The target was the SpoIIAA-like protein from Chryseolinea.

Target sequence: MPHIYTLRQDADEILVVDYTGCNEAQMMQLATKFRELIQTRSEPVLAMAIFNDRTYVTPTFMRHAEKESGAVMPLLEKVAFVGLSTTKRIILQGYNILFGRTFQPFETQEEAIRYLVDRSQSDKKSPY

Starting nanobody, numbered sequentially along the chain: EVQLVESGGGLVQAGGSLRLSCVASGITSDDRLMAWYRQPPGNERDWVATIVLEHTESADSVKGRFTVSRDNAKNTLYLQMNSLEPEDTATYYCWDFIEEIWGQGTLVTVSS

Backbone model:
């Protein structure tokens, strides 16, 4: 099962990284690979990251992922997170404030996809 | 210069308790995301617990037995370890999210 792939939703392409079933080292490698893939794109990217209850999101992974996303911030149009626990959603809110991000959590992929393909004024909310 | 210094490790019997300390210098530990990790002999470091603001989270293997807290006046992070098991034997490290630094570690040995 590929951990990095694309989804097509009508005219939109969503880049997906699926962290489920991965240990910390694998998650860090995936975050780096995902950043490299984003850098190959000529258009702004819609991104979705997938977790579940068994995905071990560690602080060192979070720091690594923050640095990777920061490196490609101008290329990211919208980012959605799926399957974060309640505690991790609280940590994501703190992360958004600390680093000036607008990353949004969702319970389902369907909700995340609807957010990602919504063409309203989402890119103007970043303090960046 | 930012430094983290752990202390409080030692030899303890299974079922016992121990409190670890991590004194931070060169930063204020207020509000920061900080964490405890442990490295069992011959194994990689494993996440144990995280604190950010007032919020805490612990690994499933230690949930209900270990509690992370901090004392801002002393610039110190704590790990209270209760109901210790031989599997908890490890070198325990504290870690800071912003500076990405580790302490030197403190050894905890739990005898059966």
């Amino acid at each position: 099962m590929p951990h990095i792939y694309t989804l097509r939703q009508d005219a939109d392409e969503i880049l997906v990284v699926d962290y489920t079933g991965c240990n910390e080292a694998q998650m860090m490698q995936l975050a780096t690979k995902f950043r490299e893939l984003i850098q190959t794109r000529s258009e702004p990217v819609l991104a979705m990251a997938i977790f579940n209850d068994r995905t071990y999101v560690t602080p060192t992974f979070m720091r690594h992922a923050e640095k990777e996303s920061g490196a490609v911030m101008p290329l990211l149009e919208k980012v959605a997170f799926v399957g974060l626990s309640t505690t991790k959603r609280i940590i994501l809110q703190g992360y958004n404030i600390l680093f000036g991000r607008t990353f949004q959590p969702f319970e389902t992929q369907e909700e995340a996809i609807r957010y990602l393909v919504d063409r309203s004024q989402s890119d103007k909310k970043s303090p960046y | 210069e930012v430094q983290l210094v752990e202390s409080g490790g030692g030899l303890v019997q299974a079922g016992g308790s121990l409190r670890l300390s991590c004194v931070a210098s060169g930063i204020t530990s207020d509000d920061r995301l900080m964490a405890w990790y442990r490295q069992p002999p011959g194994n990689e470091r494993d996440w144990v617990a995280t604190i950010v603001l007032e919020h805490t989270e612990s690994a499933d293997s230690v949930k209900g037995r270990f509690t992370v807290s901090r004392d801002n006046a002393k610039n110190t992070l704590y790990l209270q370890m209760n109901s210790l098991e031989p599997e908890d034997t490890a070198t325990y490290y504290c870690w800071d999210f912003i500076e990405e630094i580790w302490g030197q570690g403190t050894l905890v040995t739990v005898s059966s």

All structures and binding effects described here were computed, not measured.

The first variant swapped the binder's leucine 33 to lysine and threonine 56 to alanine. Leu33, in CDR1, had rested on target Pro59, while Thr56, in CDR2, only grazed target Thr87. With both swaps installed, the nanobody was predicted to be a far inferior binder. No reliable pose emerged. A charge beside the nonpolar proline may have been costly, but the swaps were not tested separately.

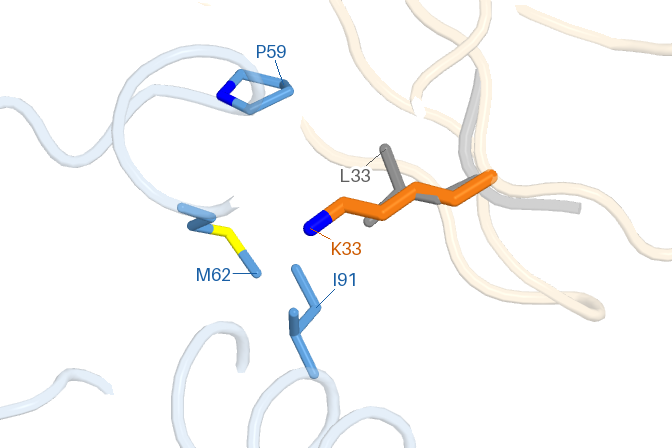
Leucine 33 to lysine, overlaid on the earlier pose near Pro59, Met62 and Ile91, with the old side chain gray, the new one orange and target residues blue. Each close-up shows one of several predicted models, with close polar atoms joined by dashes; some don't hold up in repeat predictions, and the text doesn't count them.

Next came phenylalanine 97 to tyrosine, in CDR3. Phe97 had lain against the target's Met62, Arg63 and Phe99, its backbone hydrogen-bonded to Arg63. The predicted effect on binding was positive, and this variant became the incumbent. Tyr97 kept those contacts and added hydrogen bonds to target Glu66, Tyr95 and the Met62 backbone. Its hydroxyl probably satisfied polar groups bordering an otherwise greasy site.

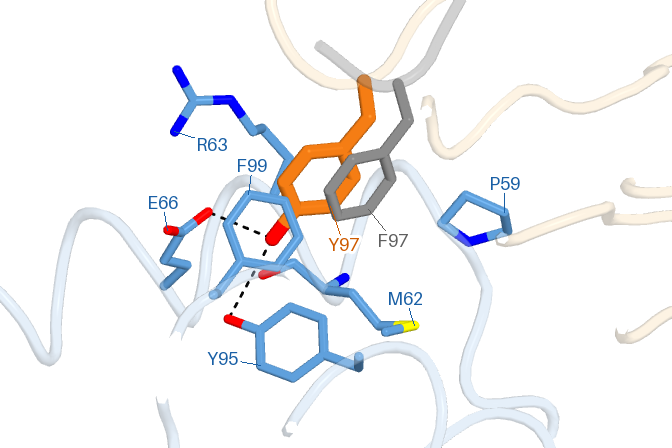
Phenylalanine 97 to tyrosine, with target Met62, Arg63, Glu66, Tyr95 and Phe99.

Glutamate 100 to glutamine altered a CDR3 residue that had touched target Arg63 and formed a salt bridge with Lys67. This variant was modelled to bind far worse than the incumbent. It had no dependable pose. Glutamine is similar in size but neutral, suggesting that this basic patch needed a countercharge.

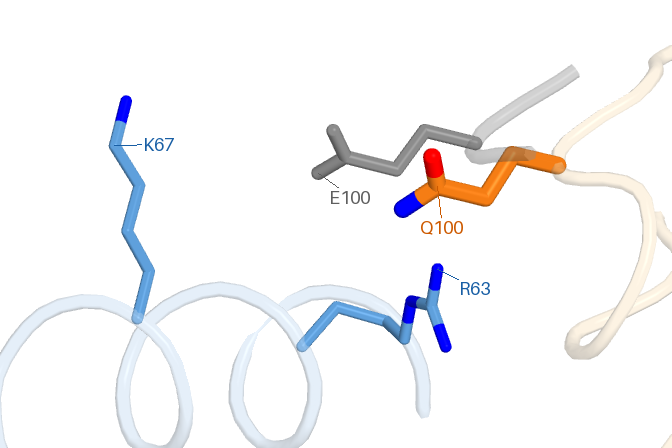
Glutamate 100 to glutamine, with target Arg63 and Lys67.

Valine 52 to alanine shortened a CDR2 side chain that had packed against target Ile91 and Gly94. The computed result was an inferior binder. Ala52 reached only Ile91, and the binder's Trp47 and Glu57 also lost packing. A lone methyl group probably left the space against the target helix underfilled.

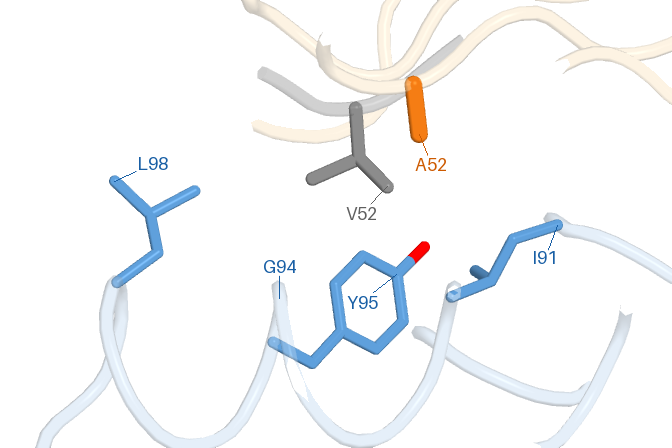
Valine 52 to alanine, with target Ile91, Gly94, Tyr95 and Leu98.

Leucine 33 to phenylalanine replaced a residue whose only partner had been target Pro59. The expected effect on binding was positive, and the variant became the incumbent. Phe33 retained Pro59 and extended to target Met62, Tyr95 and Phe99. The broader ring apparently covered hydrophobic surface that leucine had left unused.

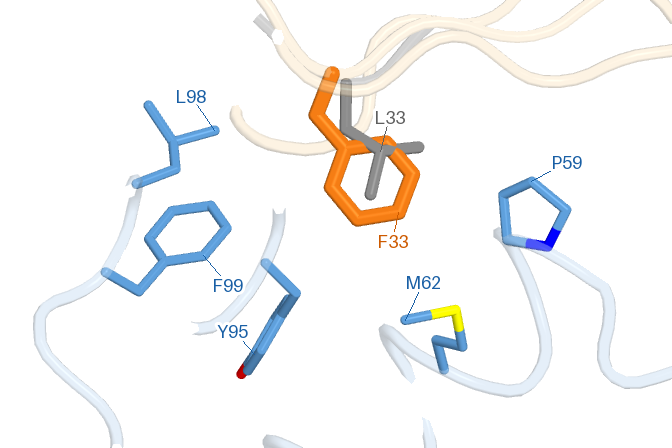
Leucine 33 to phenylalanine, with target Pro59, Met62, Tyr95 and Phe99.

Tyrosine 97 to tryptophan enlarged a ring that had sat among the target's Met62, Arg63, Glu66, Tyr95 and Phe99 and hydrogen-bonded to Glu66. The interface was predicted to bind worse. Trp97 touched the same residues but lost the Glu66 bond, so extra aromatic surface seemed a poor substitute for the hydroxyl.

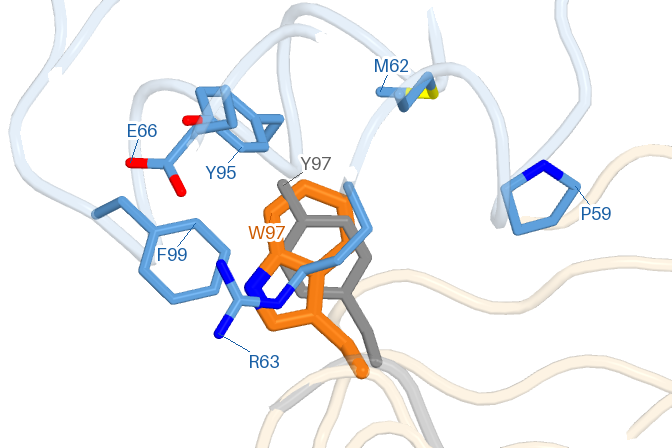
Tyrosine 97 to tryptophan, with target Met62, Arg63, Glu66, Tyr95 and Phe99.

Isoleucine 98 to leucine moved the branch in a CDR3 side chain that had leaned on target Phe99. With this swap, the nanobody was modelled as a roughly equivalent binder, and the incumbent stayed. Leu98 kept that contact and showed a backbone hydrogen bond to target Arg63. Either aliphatic shape appeared to serve.

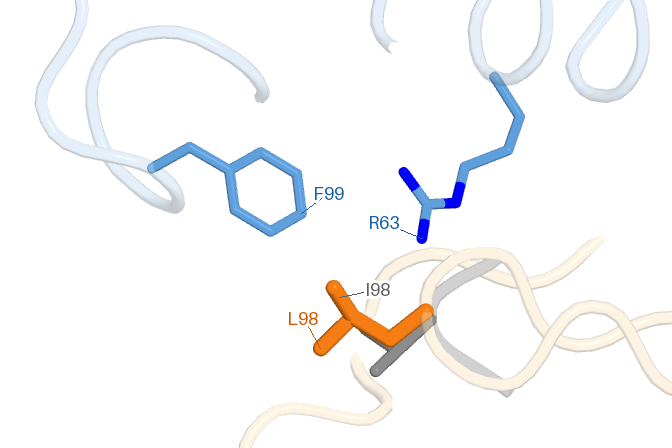
Isoleucine 98 to leucine, with target Arg63 and Phe99.

Tyrosine 97 to alanine removed the ring that had bonded to target Glu66 and packed between Met62, Arg63, Tyr95 and Phe99. The computed effect on binding was negative. Ala97 kept only its backbone bond to Arg63, and the binder's Phe33, Trp47 and Thr50 lost contacts too. The ring may have both filled its site and steadied the surrounding interface.

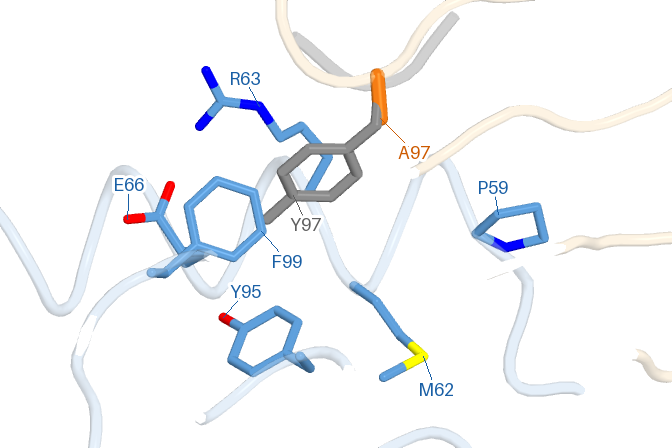
Tyrosine 97 to alanine, with target Met62, Arg63, Glu66, Tyr95 and Phe99.

Leucine 53 to threonine changed a CDR2 residue that had covered target Gly94, Ile97 and Leu98. This variant was expected to bind far worse. Thr53 touched only Leu98, and its hydroxyl was probably ill suited to such nonpolar surroundings.

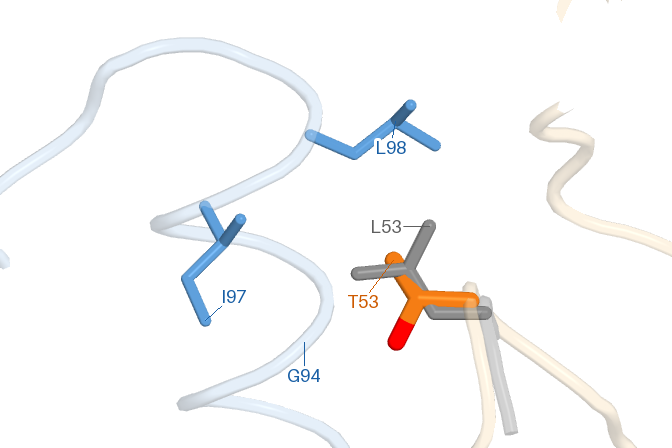
Leucine 53 to threonine, with target Gly94, Ile97 and Leu98.

Leucine 53 to phenylalanine put a ring where leucine had met the same three target residues. The prediction was a far inferior binder. Phe53 contacted only Gly94, and binder Glu57 lost touch with target Ile91. Hydrophobicity alone seemed insufficient, perhaps because the rigid ring fitted poorly.

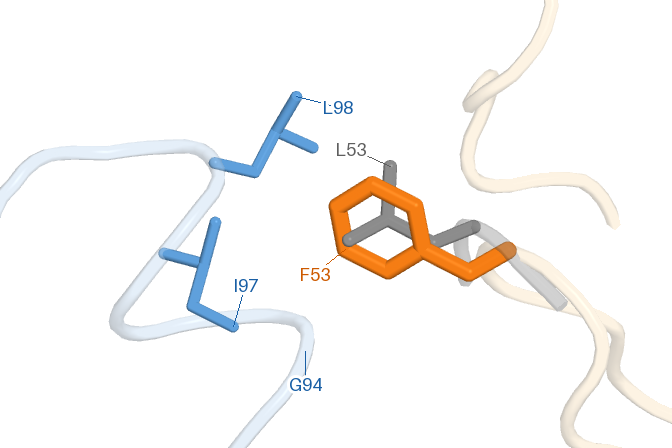
Leucine 53 to phenylalanine, with target Gly94, Ile97 and Leu98.

Alanine 35 to aspartate was combined with tyrosine 97 to phenylalanine. Ala35, in CDR1, had sat against target Pro59, and Tyr97 had supplied ring packing and the bond to target Glu66. The modelled effect on binding was strongly negative. No trustworthy pose was found. Because the starting design had accommodated Phe97, a carboxylate buried against the proline was the likelier cause, though this remained unproven.

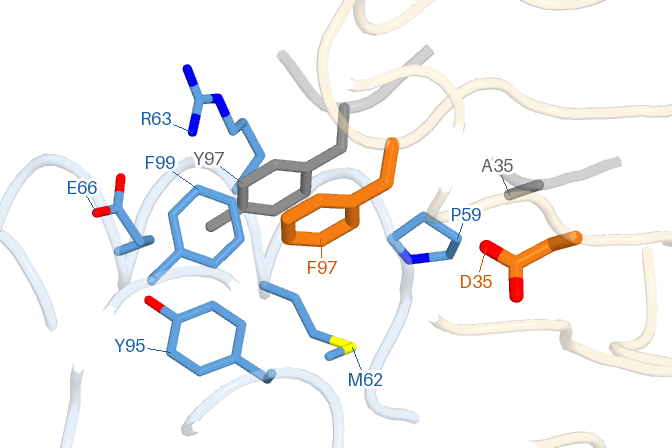
Alanine 35 to aspartate and tyrosine 97 to phenylalanine, with target Pro59, Met62, Arg63 and Glu66.

Another variant paired leucine 53 to valine with glutamate 57 to aspartate. Leu53 had spanned target Gly94, Ile97 and Leu98, while Glu57, also in CDR2, had touched target Thr87, Lys88 and Ile91, forming a salt bridge with the lysine. The interface was predicted to bind about the same, and neither swap was kept. Val53 reached only Leu98, whereas Asp57 preserved the salt bridge and hydrogen-bonded to Thr87. A gain may have offset a loss, or valine, lacking threonine's hydroxyl, may simply have been tolerated.

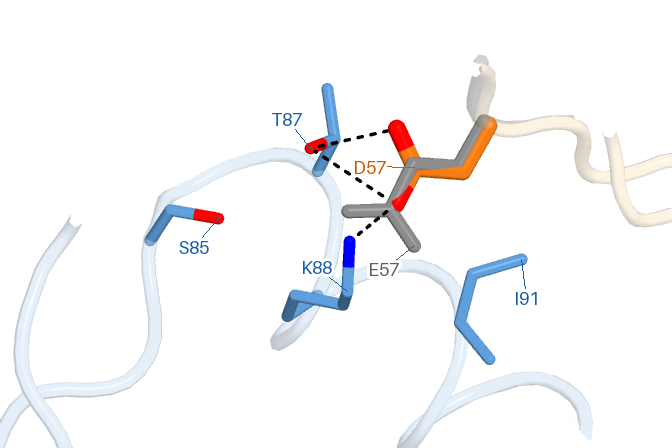
Glutamate 57 to aspartate, with target Thr87, Lys88 and Ile91.

Valine 52 to isoleucine lengthened the side chain that had nestled against target Ile91 and Gly94. With it installed, the nanobody was computed to be a far inferior binder. No credible pose remained. Since alanine had also fared worse, the site seemed closely matched to valine, with little room for another carbon.

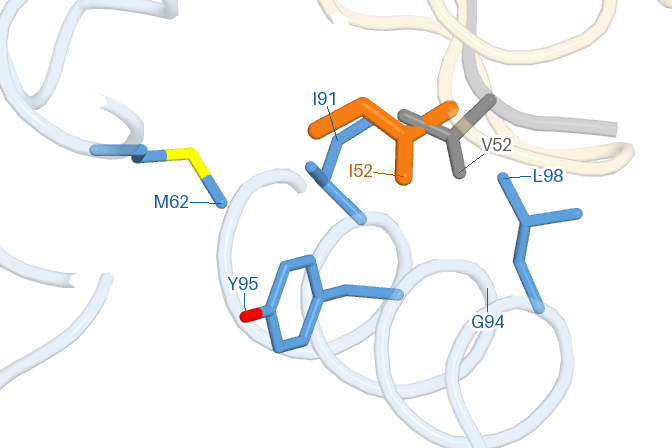
Valine 52 to isoleucine, overlaid on the earlier pose near target Ile91, Gly94, Tyr95 and Leu98.

Histidine 55 to phenylalanine was tried together with glutamate 57 to aspartate. His55, in CDR2, had touched only target Ile90, and Glu57 had paired with target Lys88 beside Thr87 and Ile91. The predicted effect on binding was positive, and both swaps entered the incumbent. Phe55 spread over target Ile90, Gln93, Gly94 and Ile97, while Asp57 kept the salt bridge and bonded to Thr87. Glycine's lack of a side chain plausibly let the ring lie close to the helix, but either swap could have contributed.

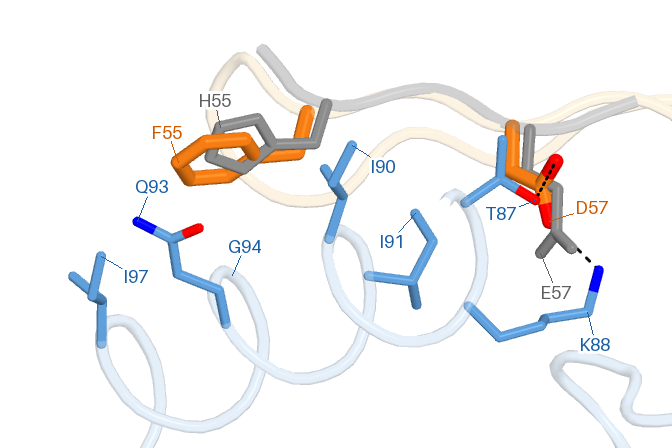
Histidine 55 to phenylalanine and glutamate 57 to aspartate, with target Thr87, Lys88, Ile90, Gln93, Gly94 and Ile97.

Glutamate 100 to aspartate shortened the acid that had rested on target Arg63 and reached Lys67. This variant was modelled to bind worse. Asp100 formed its salt bridge with Arg63 instead, the binder's Leu53 and Phe55 lost some packing, and Tyr97 lost its bond to the target's Met62 backbone. Reach apparently mattered as well as charge.

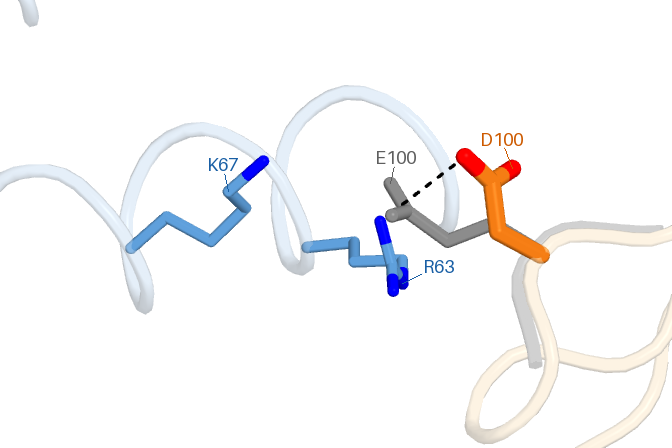
Glutamate 100 to aspartate, with target Arg63 and Lys67.

Phenylalanine 33 to isoleucine was joined by valine 52 to methionine. Phe33 had contacted target Pro59, Met62 and Phe99, and Val52 had met Ile91, Gly94 and Leu98. The expected result was a far inferior binder. Ile33 gave up Pro59 and Met62, touching Leu98 and Phe99, while Met52 added Tyr95 and the binder's Leu53 and Phe55 lost target Ile97. Ring loss at one site, crowding at the other, or both may have been responsible.

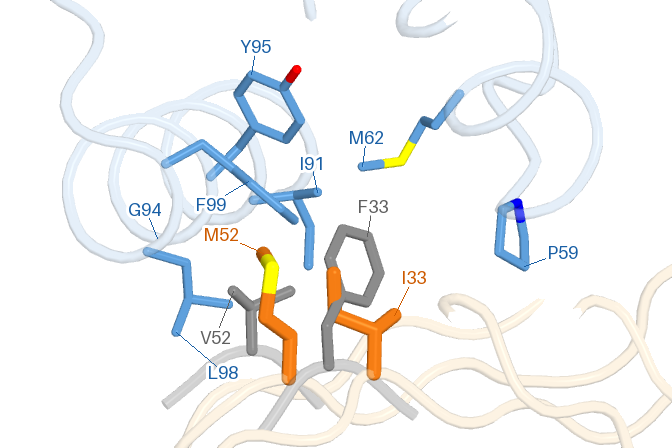
Phenylalanine 33 to isoleucine and valine 52 to methionine, with target Pro59, Met62, Ile91, Gly94, Leu98 and Phe99.

Aspartate 57 to asparagine neutralized a residue that had touched target Ile91, hydrogen-bonded to Thr87 and paired with Lys88. The computed effect on binding was negative. Asn57 still packed against Thr87 and Ile91 but made neither polar interaction. As the two side chains are nearly the same shape, the charge was probably what counted.

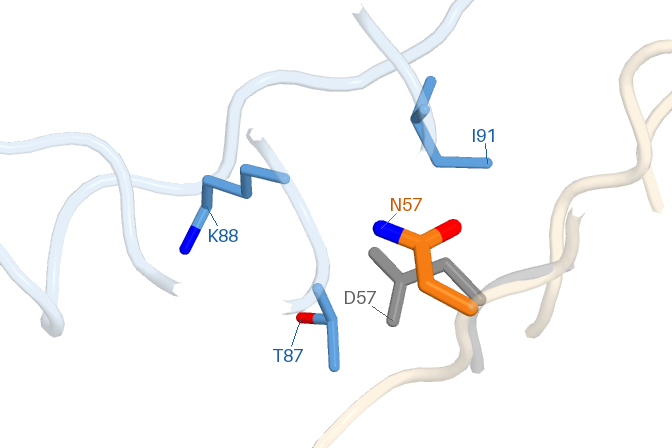
Aspartate 57 to asparagine, with target Thr87, Lys88 and Ile91.

Aspartate 57 to valine placed a nonpolar group where the carboxylate had engaged target Thr87 and Lys88. The interface was predicted to bind worse. Val57 packed against Thr87, Ile90 and Ile91, but the added hydrophobic contact apparently did not repay the lost hydrogen bond and salt bridge.

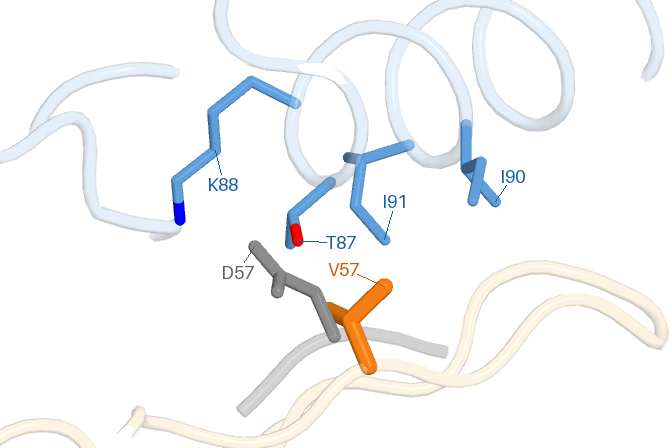
Aspartate 57 to valine, with target Thr87, Lys88, Ile90 and Ile91.

The best design overall carried leucine 33 to phenylalanine, histidine 55 to phenylalanine, glutamate 57 to aspartate and phenylalanine 97 to tyrosine. It was predicted to bind far better than the starting nanobody, with a confidently modelled interface.

Final sequence: EVQLVESGGGLVQAGGSLRLSCVASGITSDDRFMAWYRQPPGNERDWVATIVLEFTDSADSVKGRFTVSRDNAKNTLYLQMNSLEPEDTATYYCWDYIEEIWGQGTLVTVSS

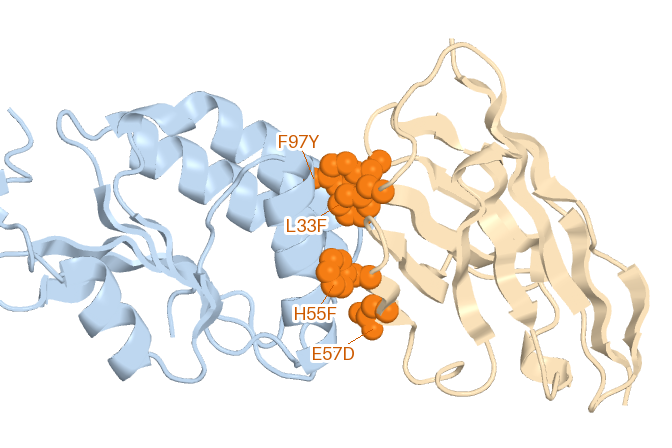
The final complex, with the target pale blue, the binder pale orange and the side chains that differ from the start shown as orange spheres.

The predictions favored a closely fitted hydrophobic center flanked by acids. On the binder, Phe33 suited the target's Pro59, Met62 and Phe99, while Tyr97 combined ring packing with a hydrogen bond to target Glu66. Along the target helix from Ile90 to Leu98, the favored residues were valine at binder position 52, an aliphatic group such as leucine at 53, and phenylalanine at 55, the last tested only alongside Asp57. Target Lys88 called for an acid at binder position 57, and Lys67 for the full length of glutamate at 100. Position 98 accepted isoleucine or leucine. The binder's Tyr37, Trp47, Thr50, Trp95 and Trp102 contacted the target around Pro59 and Thr60 but were never varied.

The predictions disfavored resizing Val52, placing threonine or phenylalanine at 53, replacing Tyr97, neutralizing either acid and shortening Glu100. On the less direct evidence of paired swaps, they also argued against putting a charge beside target Pro59.